# A minibinder against a Hyphomicrobiales deaminase domain

A tryptophan stood at the centre of the binding site on the target, a CMP/dCMP-type deaminase domain-containing protein from Hyphomicrobiales. Around it lay a loop presenting proline and valine, a hydrophobic patch beside a histidine and a cysteine, and several charged residues. A 63-residue minibinder met this surface mainly through its first and third helices and its C-terminal tail.

Target sequence: MNDTELMALAQRAAGGSPNRVRQVGAAVFLCDGGEPIAACNTFPAGVADLDWRHEGDGRFVWIEHAERNAVYAAARAGRALDGATLATSFFPCIDCARAIVQTGIVRLVTPEPALEDPVWGTAFLRSRVILEEGGVELAFL

Starting binder sequence: DLREEALFMARAFIEEGPSEYGKEAKEAFDQLEYGDPSEEEMQEMLEMFQEFQEEVALRYPPV

Structure prediction before any mutation:
Amino acid sequence: MNDTELMALAQRAAGGSPNRVRQVGAAVFLCDGGEPIAACNTFPAGVADLDWRHEGDGRFVWIEHAERNAVYAAARAGRALDGATLATSFFPCIDCARAIVQTGIVRLVTPEPALEDPVWGTAFLRSRVILEEGGVELAFL
Amino acid sequence: DLREEALFMARAFIEEGPSEYGKEAKEAFDQLEYGDPSEEEMQEMLEMFQEFQEEVALRYPPV
């Protein structure tokens, strides 16, 4: 599966996101050669999607990131992520960057990080450092 | 231009930042848009927003 095909899966997965600010998708192609795993940023399983949970800072509390949902889905399926390629429709946050490194993912297909973003740019720079030092190849699409 | 840079930071925090920074971002925006802040005051606003950026990076993933 090439980078463009995997990114398309991630972008399609983003369409399932109930988040009101930013809909993010992730798709991982594992070395076992099985079907890719796709996920979006959404409430954890069984956590109710209630209007008030979207208000103010609620998205930072109640919604799990697409990247980590893909990682957790692989874990629940007993499928190893060592050597995998991950595509994300949005550049990973610091927490997800650490998860990507620690699971053994070696290649990340993702948009260029908005390093000049006044709110998020510092976080994106740190995510990039973590990914690069962690040996994750960055392929920008 | 210090004014343009400070306005850009203030608008971004008002629109997309965590809520705890909203009051100070709105106050800075009002001073920049409707007041006459000194160069020193605008530099202090930029330093404040840099501190907010650091706190956001530590405490809030972009979602």

In each round, a script mutated the running best, and the variant was compared with it. All structures and effects on binding came from computation, and none was measured experimentally.

## The first helix

Round 1 put tyrosine in place of Ala12, a first-helix residue that rested against the target's Pro118. For binding to the target, the mutation was predicted to be harmful. The variant could not be placed reliably, so its contacts were unknown, but a bulky ring may not have fitted so close to the target loop.

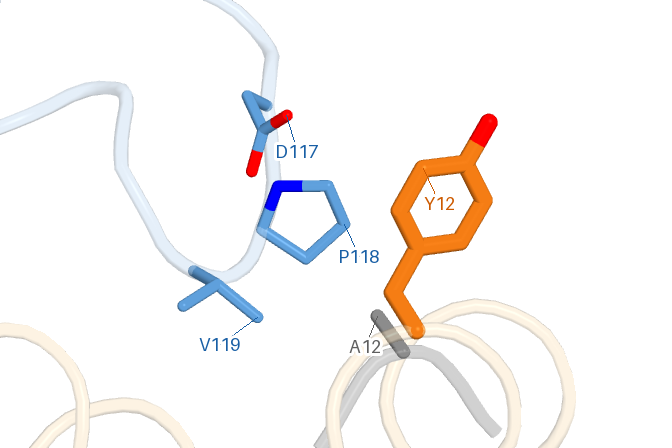
Tyrosine in place of Ala12 near target Asp117, Pro118 and Val119, with the old side chain gray, the new one orange and target residues blue. The close-ups each come from a single predicted structure, whose polar contacts are dashed; only those that persist from model to model count as bonds in the text.

Round 2 tried glutamine in place of Met9, which also touched target Pro118. In this variant, interaction with the target was expected to be favoured, and it became the running best. Gln9 kept the proline contact, while the binder's Gln53 gained hydrogen bonds to the backbone of target Gly121 and to the backbone and side chain of Thr122. The benefit therefore seemed indirect, perhaps arising from better seating of the third helix.

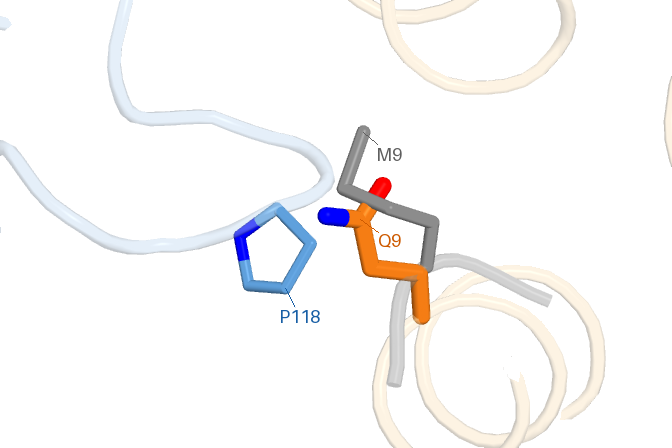
Glutamine in place of Met9, beside target Pro118.

Round 3 introduced proline in place of Glu16. The glutamate formed a salt bridge with target Arg22, a hydrogen bond with Trp120 and a backbone hydrogen bond with Arg59, although it lay near the like-charged Asp117. Predicted binding after the mutation was sharply reduced. No dependable model of the complex emerged. Proline lacks both the carboxylate and a backbone amide hydrogen, so it probably removed polar anchors while distorting the end of the helix.

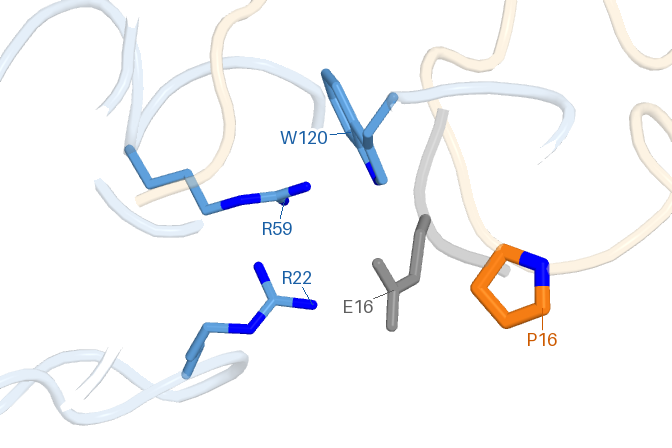
Proline in place of Glu16, with target Arg22, Arg59 and Trp120.

## The start of the second helix and the tail

Round 4 combined histidine in place of Ser19 with leucine in place of Tyr60. The serine made backbone and side-chain hydrogen bonds with target Asp57, and the tyrosine, in the tail, lay against target Phe60 and Trp120. The binder carrying both underperformed the running best in modelled binding. His19 kept only the backbone bond, Leu60 found no lasting partner, and the binder's Val56 left target Val119. Lost aromatic packing was a plausible cause, though neither mutation was tested alone.

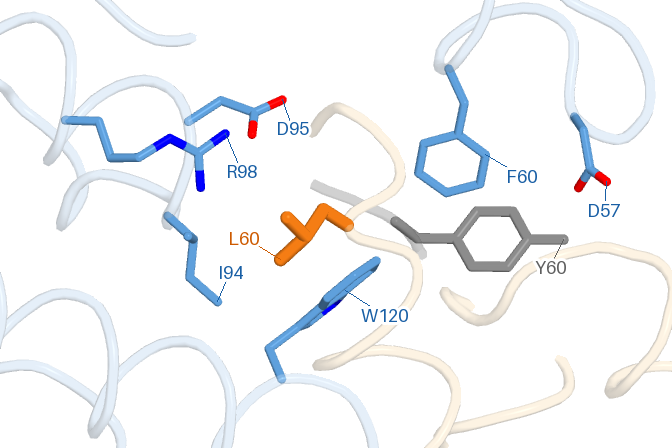
Leucine in place of Tyr60, with target residues including Phe60, Ile94 and Trp120.

Round 5 placed threonine in place of Pro61, a tail residue in contact with target His65 and Cys93. With this mutation, computed affinity rose substantially, and the variant was carried forward. Thr61 stayed against Cys93 and formed a hydrogen bond to His65, while the binder's Ala57 lost contact with target Arg126. The hydroxyl probably gave the histidine a polar partner that proline could not supply.

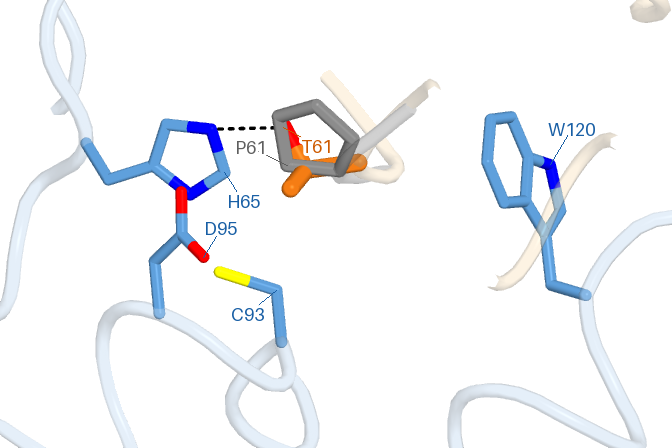
Threonine in place of Pro61, with target His65, Cys93, Asp95 and Trp120.

Round 6 tested arginine in place of Ser19, the hydrogen-bonding partner of target Asp57. The prediction was essentially no change in binding, and serine stayed. Arg19 retained only the backbone bond, which suggested that the serine hydroxyl was dispensable and that the loss in round 4 may have owed more to removing Tyr60.

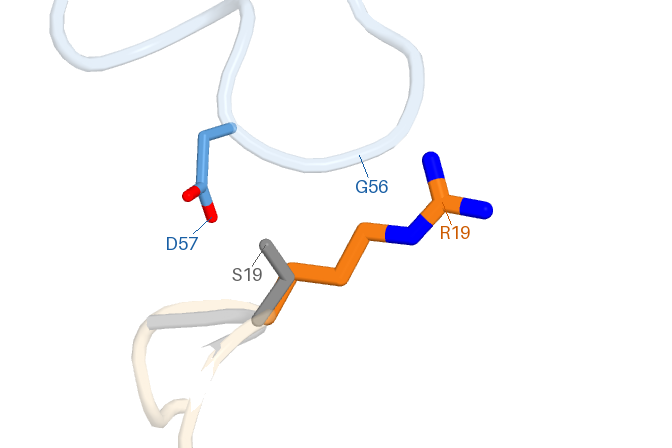
Arginine in place of Ser19, near target Gly56 and Asp57.

## The helices around the target's proline loop

Round 7 put methionine in place of Gln9, which lay against target Pro118. This reversion was predicted to harm binding, so glutamine was kept. Methionine still touched the proline, but the binder's Gln53 lost its hydrogen bonds to target Gly121 and Thr122. This mirrored round 2 and supported an indirect role for position 9.

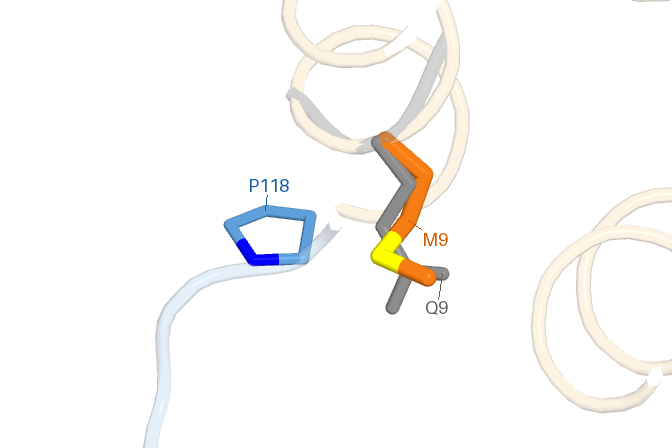
Methionine in place of Gln9, beside target Pro118.

Round 8 tried leucine in place of Ala57, where the third helix met target Thr122 and Ala123. Interaction with the target was expected to be disfavoured. Leucine kept these contacts and reached Arg126, and the binder's Gln53 gained contact with target Val119. The added contacts did not explain the loss, although crowding was possible.

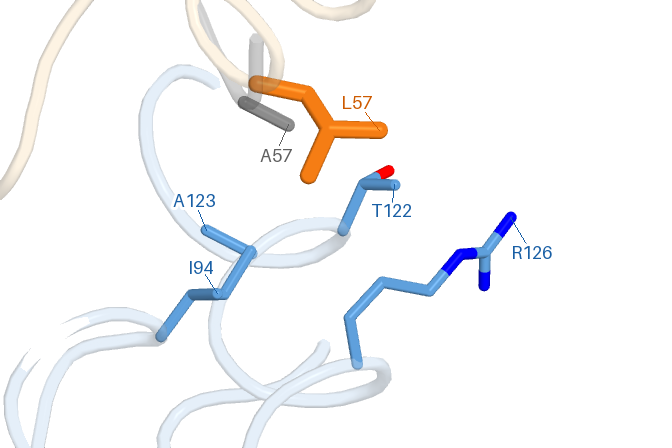
Leucine in place of Ala57, with target Ile94, Thr122, Ala123 and Arg126.

Round 9 introduced isoleucine in place of Gln53. This third-helix glutamine pressed against target Pro118 and Thr122, and hydrogen-bonded to the Thr122 hydroxyl and the backbones of Pro118, Gly121 and Thr122. Modelled binding afterwards was greatly reduced. Isoleucine touched Pro118, Val119 and Thr122 but made none of those bonds. Its stiff, branched side chain probably covered polar groups without compensating for their lost partner.

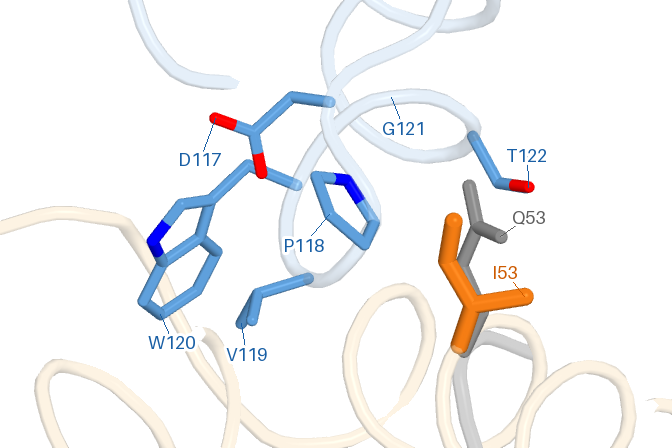
Isoleucine in place of Gln53, along the target segment from Asp117 to Thr122.

Round 10 paired alanine in place of Gln9 with glycine in place of Ala12, at positions that both contacted target Pro118. The double mutant outperformed the running best in predicted binding and replaced it. The new residues only grazed the loop, but the binder's Gln53 gained contact with target Val119, and its Glu16 no longer sat close to target Asp117. Reduced bulk may have let the helix settle with less charge repulsion, though the mutations' contributions could not be separated.

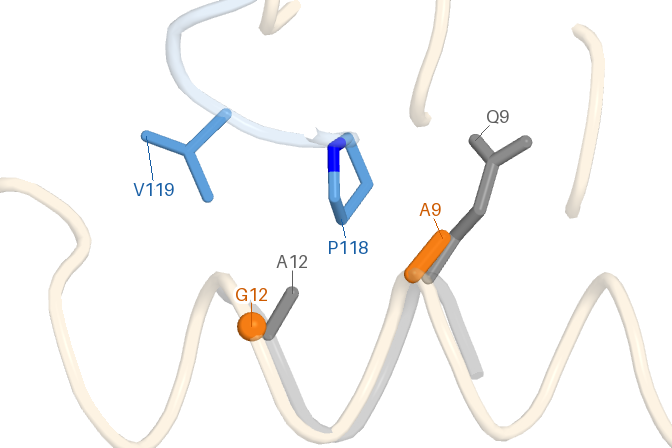
Alanine in place of Gln9 and glycine in place of Ala12, near target Pro118 and Val119.

## The tip of the tail

Round 11 tested serine in place of Val63. The terminal valine nestled among target Arg59, Phe60, Ile63 and His65 and made a backbone hydrogen bond to Arg59. With serine there, predicted affinity fell. The backbone bond and the His65 contact survived, and the binder's Thr61 also leaned on that histidine, but the valine's other packing disappeared. Serine was probably too small and polar for this recess.

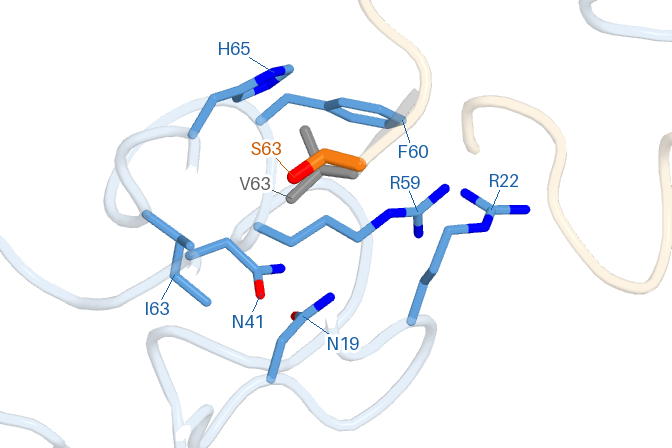
Serine in place of Val63, with target residues including Arg59, Phe60, Ile63 and His65.

Round 12 put methionine in place of Val63, among the same target neighbours. The computed result was a worse binder. Methionine kept the backbone bond and touched target Asn41, Ile63 and His65, and the binder's Thr61 again leaned on His65, but packing against Arg59 and Phe60 was lost. Serine had lost those contacts too, suggesting that valine's compact shape mattered as well as its hydrophobicity.

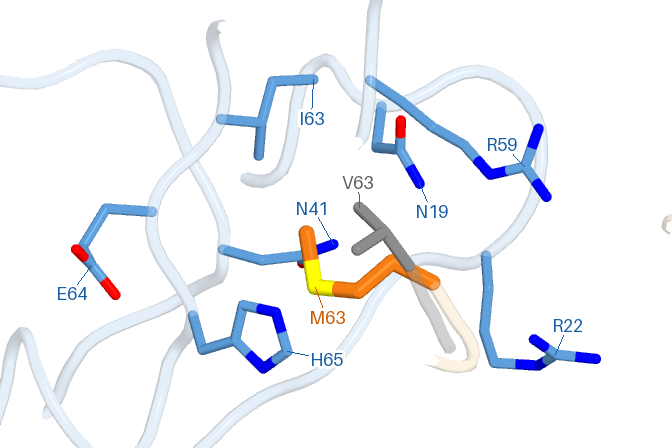
Methionine in place of Val63, with target residues including Asn41, Arg59, Ile63 and His65.

Round 13 tried valine in place of Pro62, which sat among target Phe90, Cys93, Trp120 and Phe124. For predicted binding the mutation was inconsequential, and proline was retained. Valine met the same residues, and the binder's Thr61 gained contact with target Asp95. A nonpolar side chain of similar size apparently served as well as the ring.

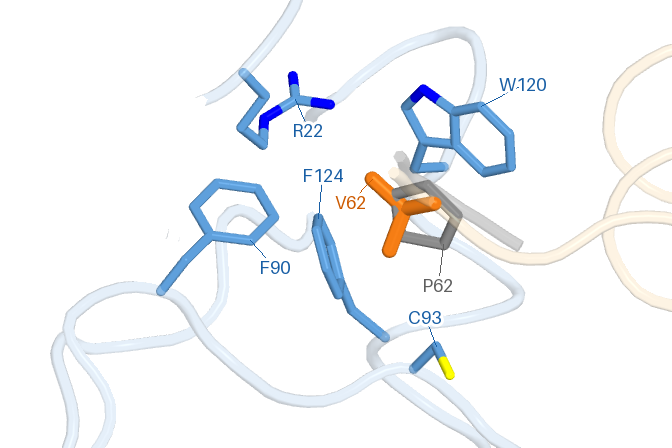
Valine in place of Pro62, with target Arg22, Phe90, Cys93, Trp120 and Phe124.

## The helical faces and their margins

Round 14 combined methionine in place of Gln53 with aspartate in place of Leu58. The glutamine hydrogen-bonded to target Pro118, Gly121 and Thr122, whereas the leucine, also in the third helix, only brushed Arg126. Interaction was expected to be largely unaffected, and the pair was not adopted. Met53 lay against Pro118, Val119 and Gly121 without hydrogen bonds, and Asp58 formed a salt bridge with Arg126. The bridge may have offset the lost bonds, or flexible methionine may have fitted better than isoleucine had.

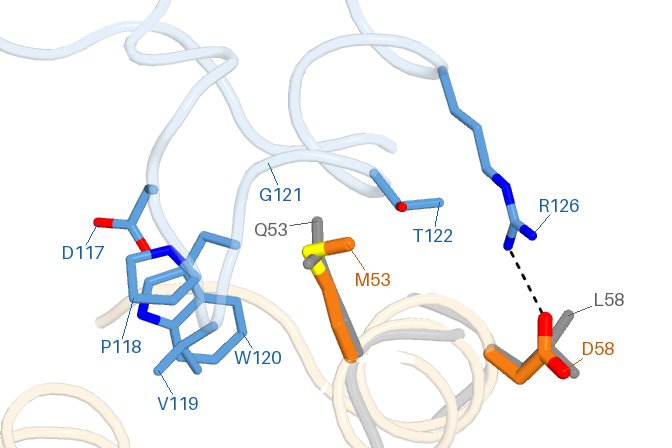
Methionine in place of Gln53 and aspartate in place of Leu58, with target Asp117 to Thr122 and Arg126.

Round 15 introduced leucine in place of Phe8 and glycine in place of Phe13. Both first-helix rings contacted target Pro118, and Phe13 also covered Val119. Computed binding after these mutations was much reduced. The replacements scarcely reached the loop. The binder's Glu16 left target Val21 and again lay near Asp117, and its Gln53 lost the Gly121 bond and Thr122 packing, although its Thr61 gained packing against His65. Losing the rings, perhaps compounded by glycine's flexibility, probably unseated the helix.

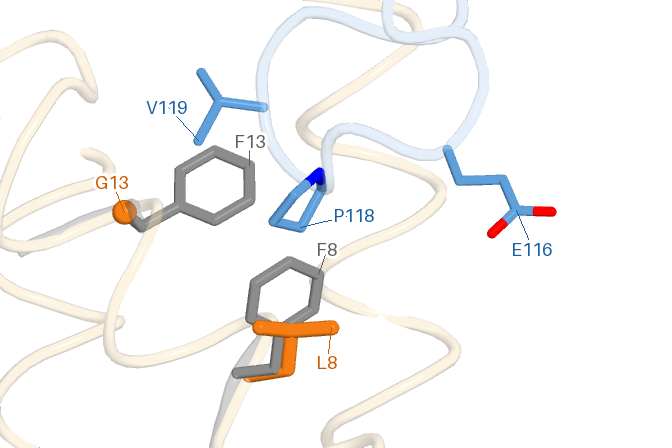
Leucine in place of Phe8 and glycine in place of Phe13, with target Glu116, Pro118 and Val119.

Round 16 tested arginine in place of Phe8, a neighbour of target Pro118. This binder roughly matched the running best in predicted binding and was not kept. Arginine exchanged the proline contact for a hydrogen bond to the backbone of target Glu116. Position 8 thus seemed not to require a ring, which pointed to Phe13 in the preceding loss without proving its role.

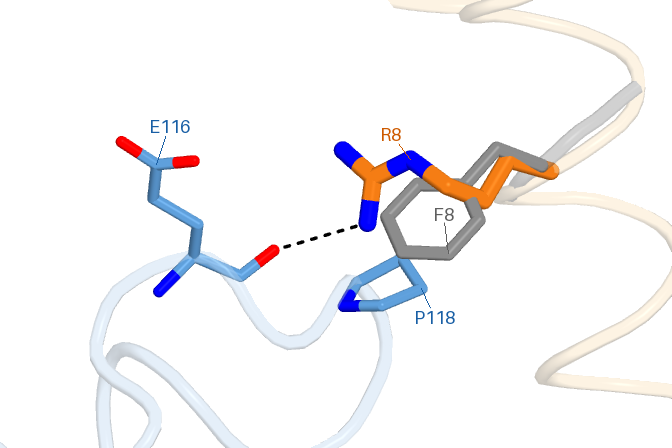
Arginine in place of Phe8, with target Glu116 and Pro118.

Round 17 put arginine in place of Gln31, a second-helix residue with no persistent target contact. Modelled affinity held, and glutamine stayed. Arginine likewise found no partner, presumably because the position lay away from the interface.

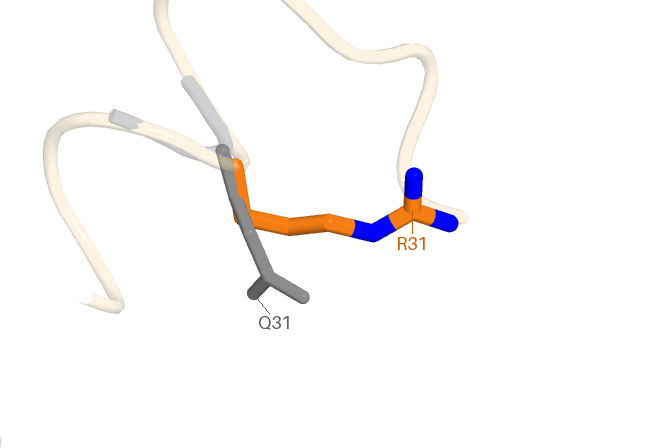
Arginine in place of Gln31, with no target residue near enough to draw.

## The loops facing the target's aromatic residues

Round 18 tried tyrosine in place of Pro18, which touched target Phe60 from the loop after the first helix. The prediction was a far worse binder. Tyrosine contacted Phe60, Val119 and Trp120. The binder's Glu16 left target Val21 but gained a salt bridge to Arg59 and packing against Val119 and Trp120. These gains did not account for the outcome, though proline may have been holding the loop in a favourable shape.

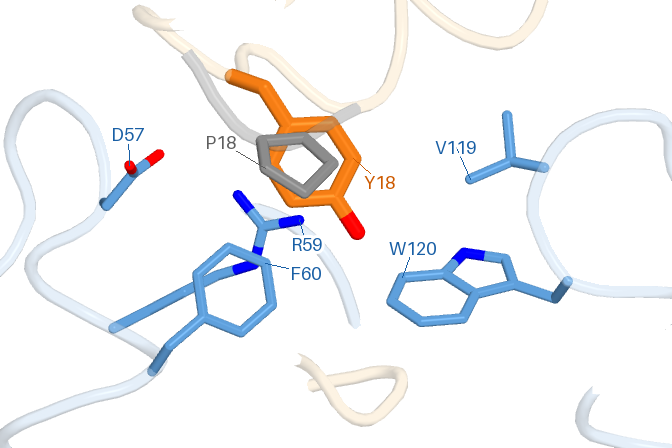
Tyrosine in place of Pro18, with target Asp57, Arg59, Phe60, Val119 and Trp120.

Round 19 paired methionine in place of Ala9, which grazed target Pro118, with tyrosine in place of Pro62, which lay among target Phe90, Cys93, Trp120 and Phe124. The combination was predicted to be very harmful to binding. Met9 pressed against Pro118. Tyr62 kept Trp120 and Phe124 but traded Phe90 and Cys93 for Arg22 and a backbone hydrogen bond to His65. The binder's Glu16 lost its bond to Trp120, and its Gln53 left Val119 and exchanged a backbone bond with Gly121 for one with Asp117. Methionine had been unfavourable here before, and tyrosine was probably too large, so either could have contributed.

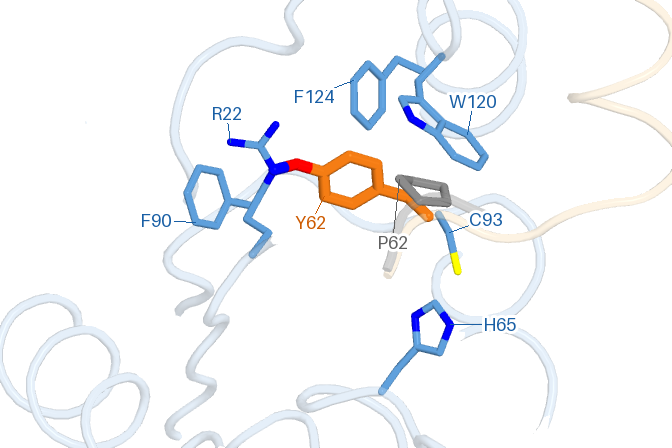
Tyrosine in place of Pro62, with target Arg22, His65, Phe90, Cys93, Trp120 and Phe124.

## The interface as a whole

The best design overall came from round 10 and was predicted to bind far better than the starting binder, with a confidently modelled interface. It carried alanine in place of Met9, glycine in place of Ala12 and threonine in place of Pro61.

Final binder sequence: DLREEALFAARGFIEEGPSEYGKEAKEAFDQLEYGDPSEEEMQEMLEMFQEFQEEVALRYTPV

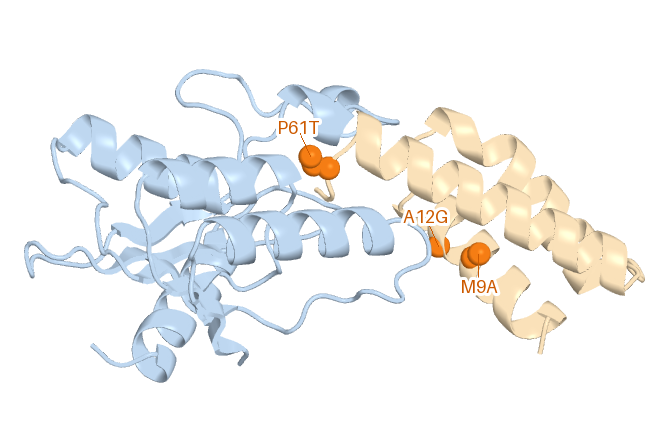
The final complex, with the target pale blue, the binder pale orange and side chains that differ from the start as orange spheres.

Around the target's Pro118 loop, the predictions favoured small residues at binder positions 9 and 12 together, with Phe13 retained. The main polar anchors appeared to be the binder's Glu16, facing target Arg22 and Trp120, its Gln53, bonding to the backbone between target Pro118 and Thr122, and its Thr61, bonding to target His65. The target's aromatic surfaces were well served by proline at binder position 18, probably an aromatic ring at 60, proline or valine at 62, and valine at 63. Positions 8, 19 and 31 accepted arginine without predicted gain.

The predictions disfavoured methionine at binder position 9, proline at 16, isoleucine at 53, and a small polar or long side chain at 63. They also argued against added bulk at 12, 18, 57 and probably 62, even where the larger residue reached more of the target.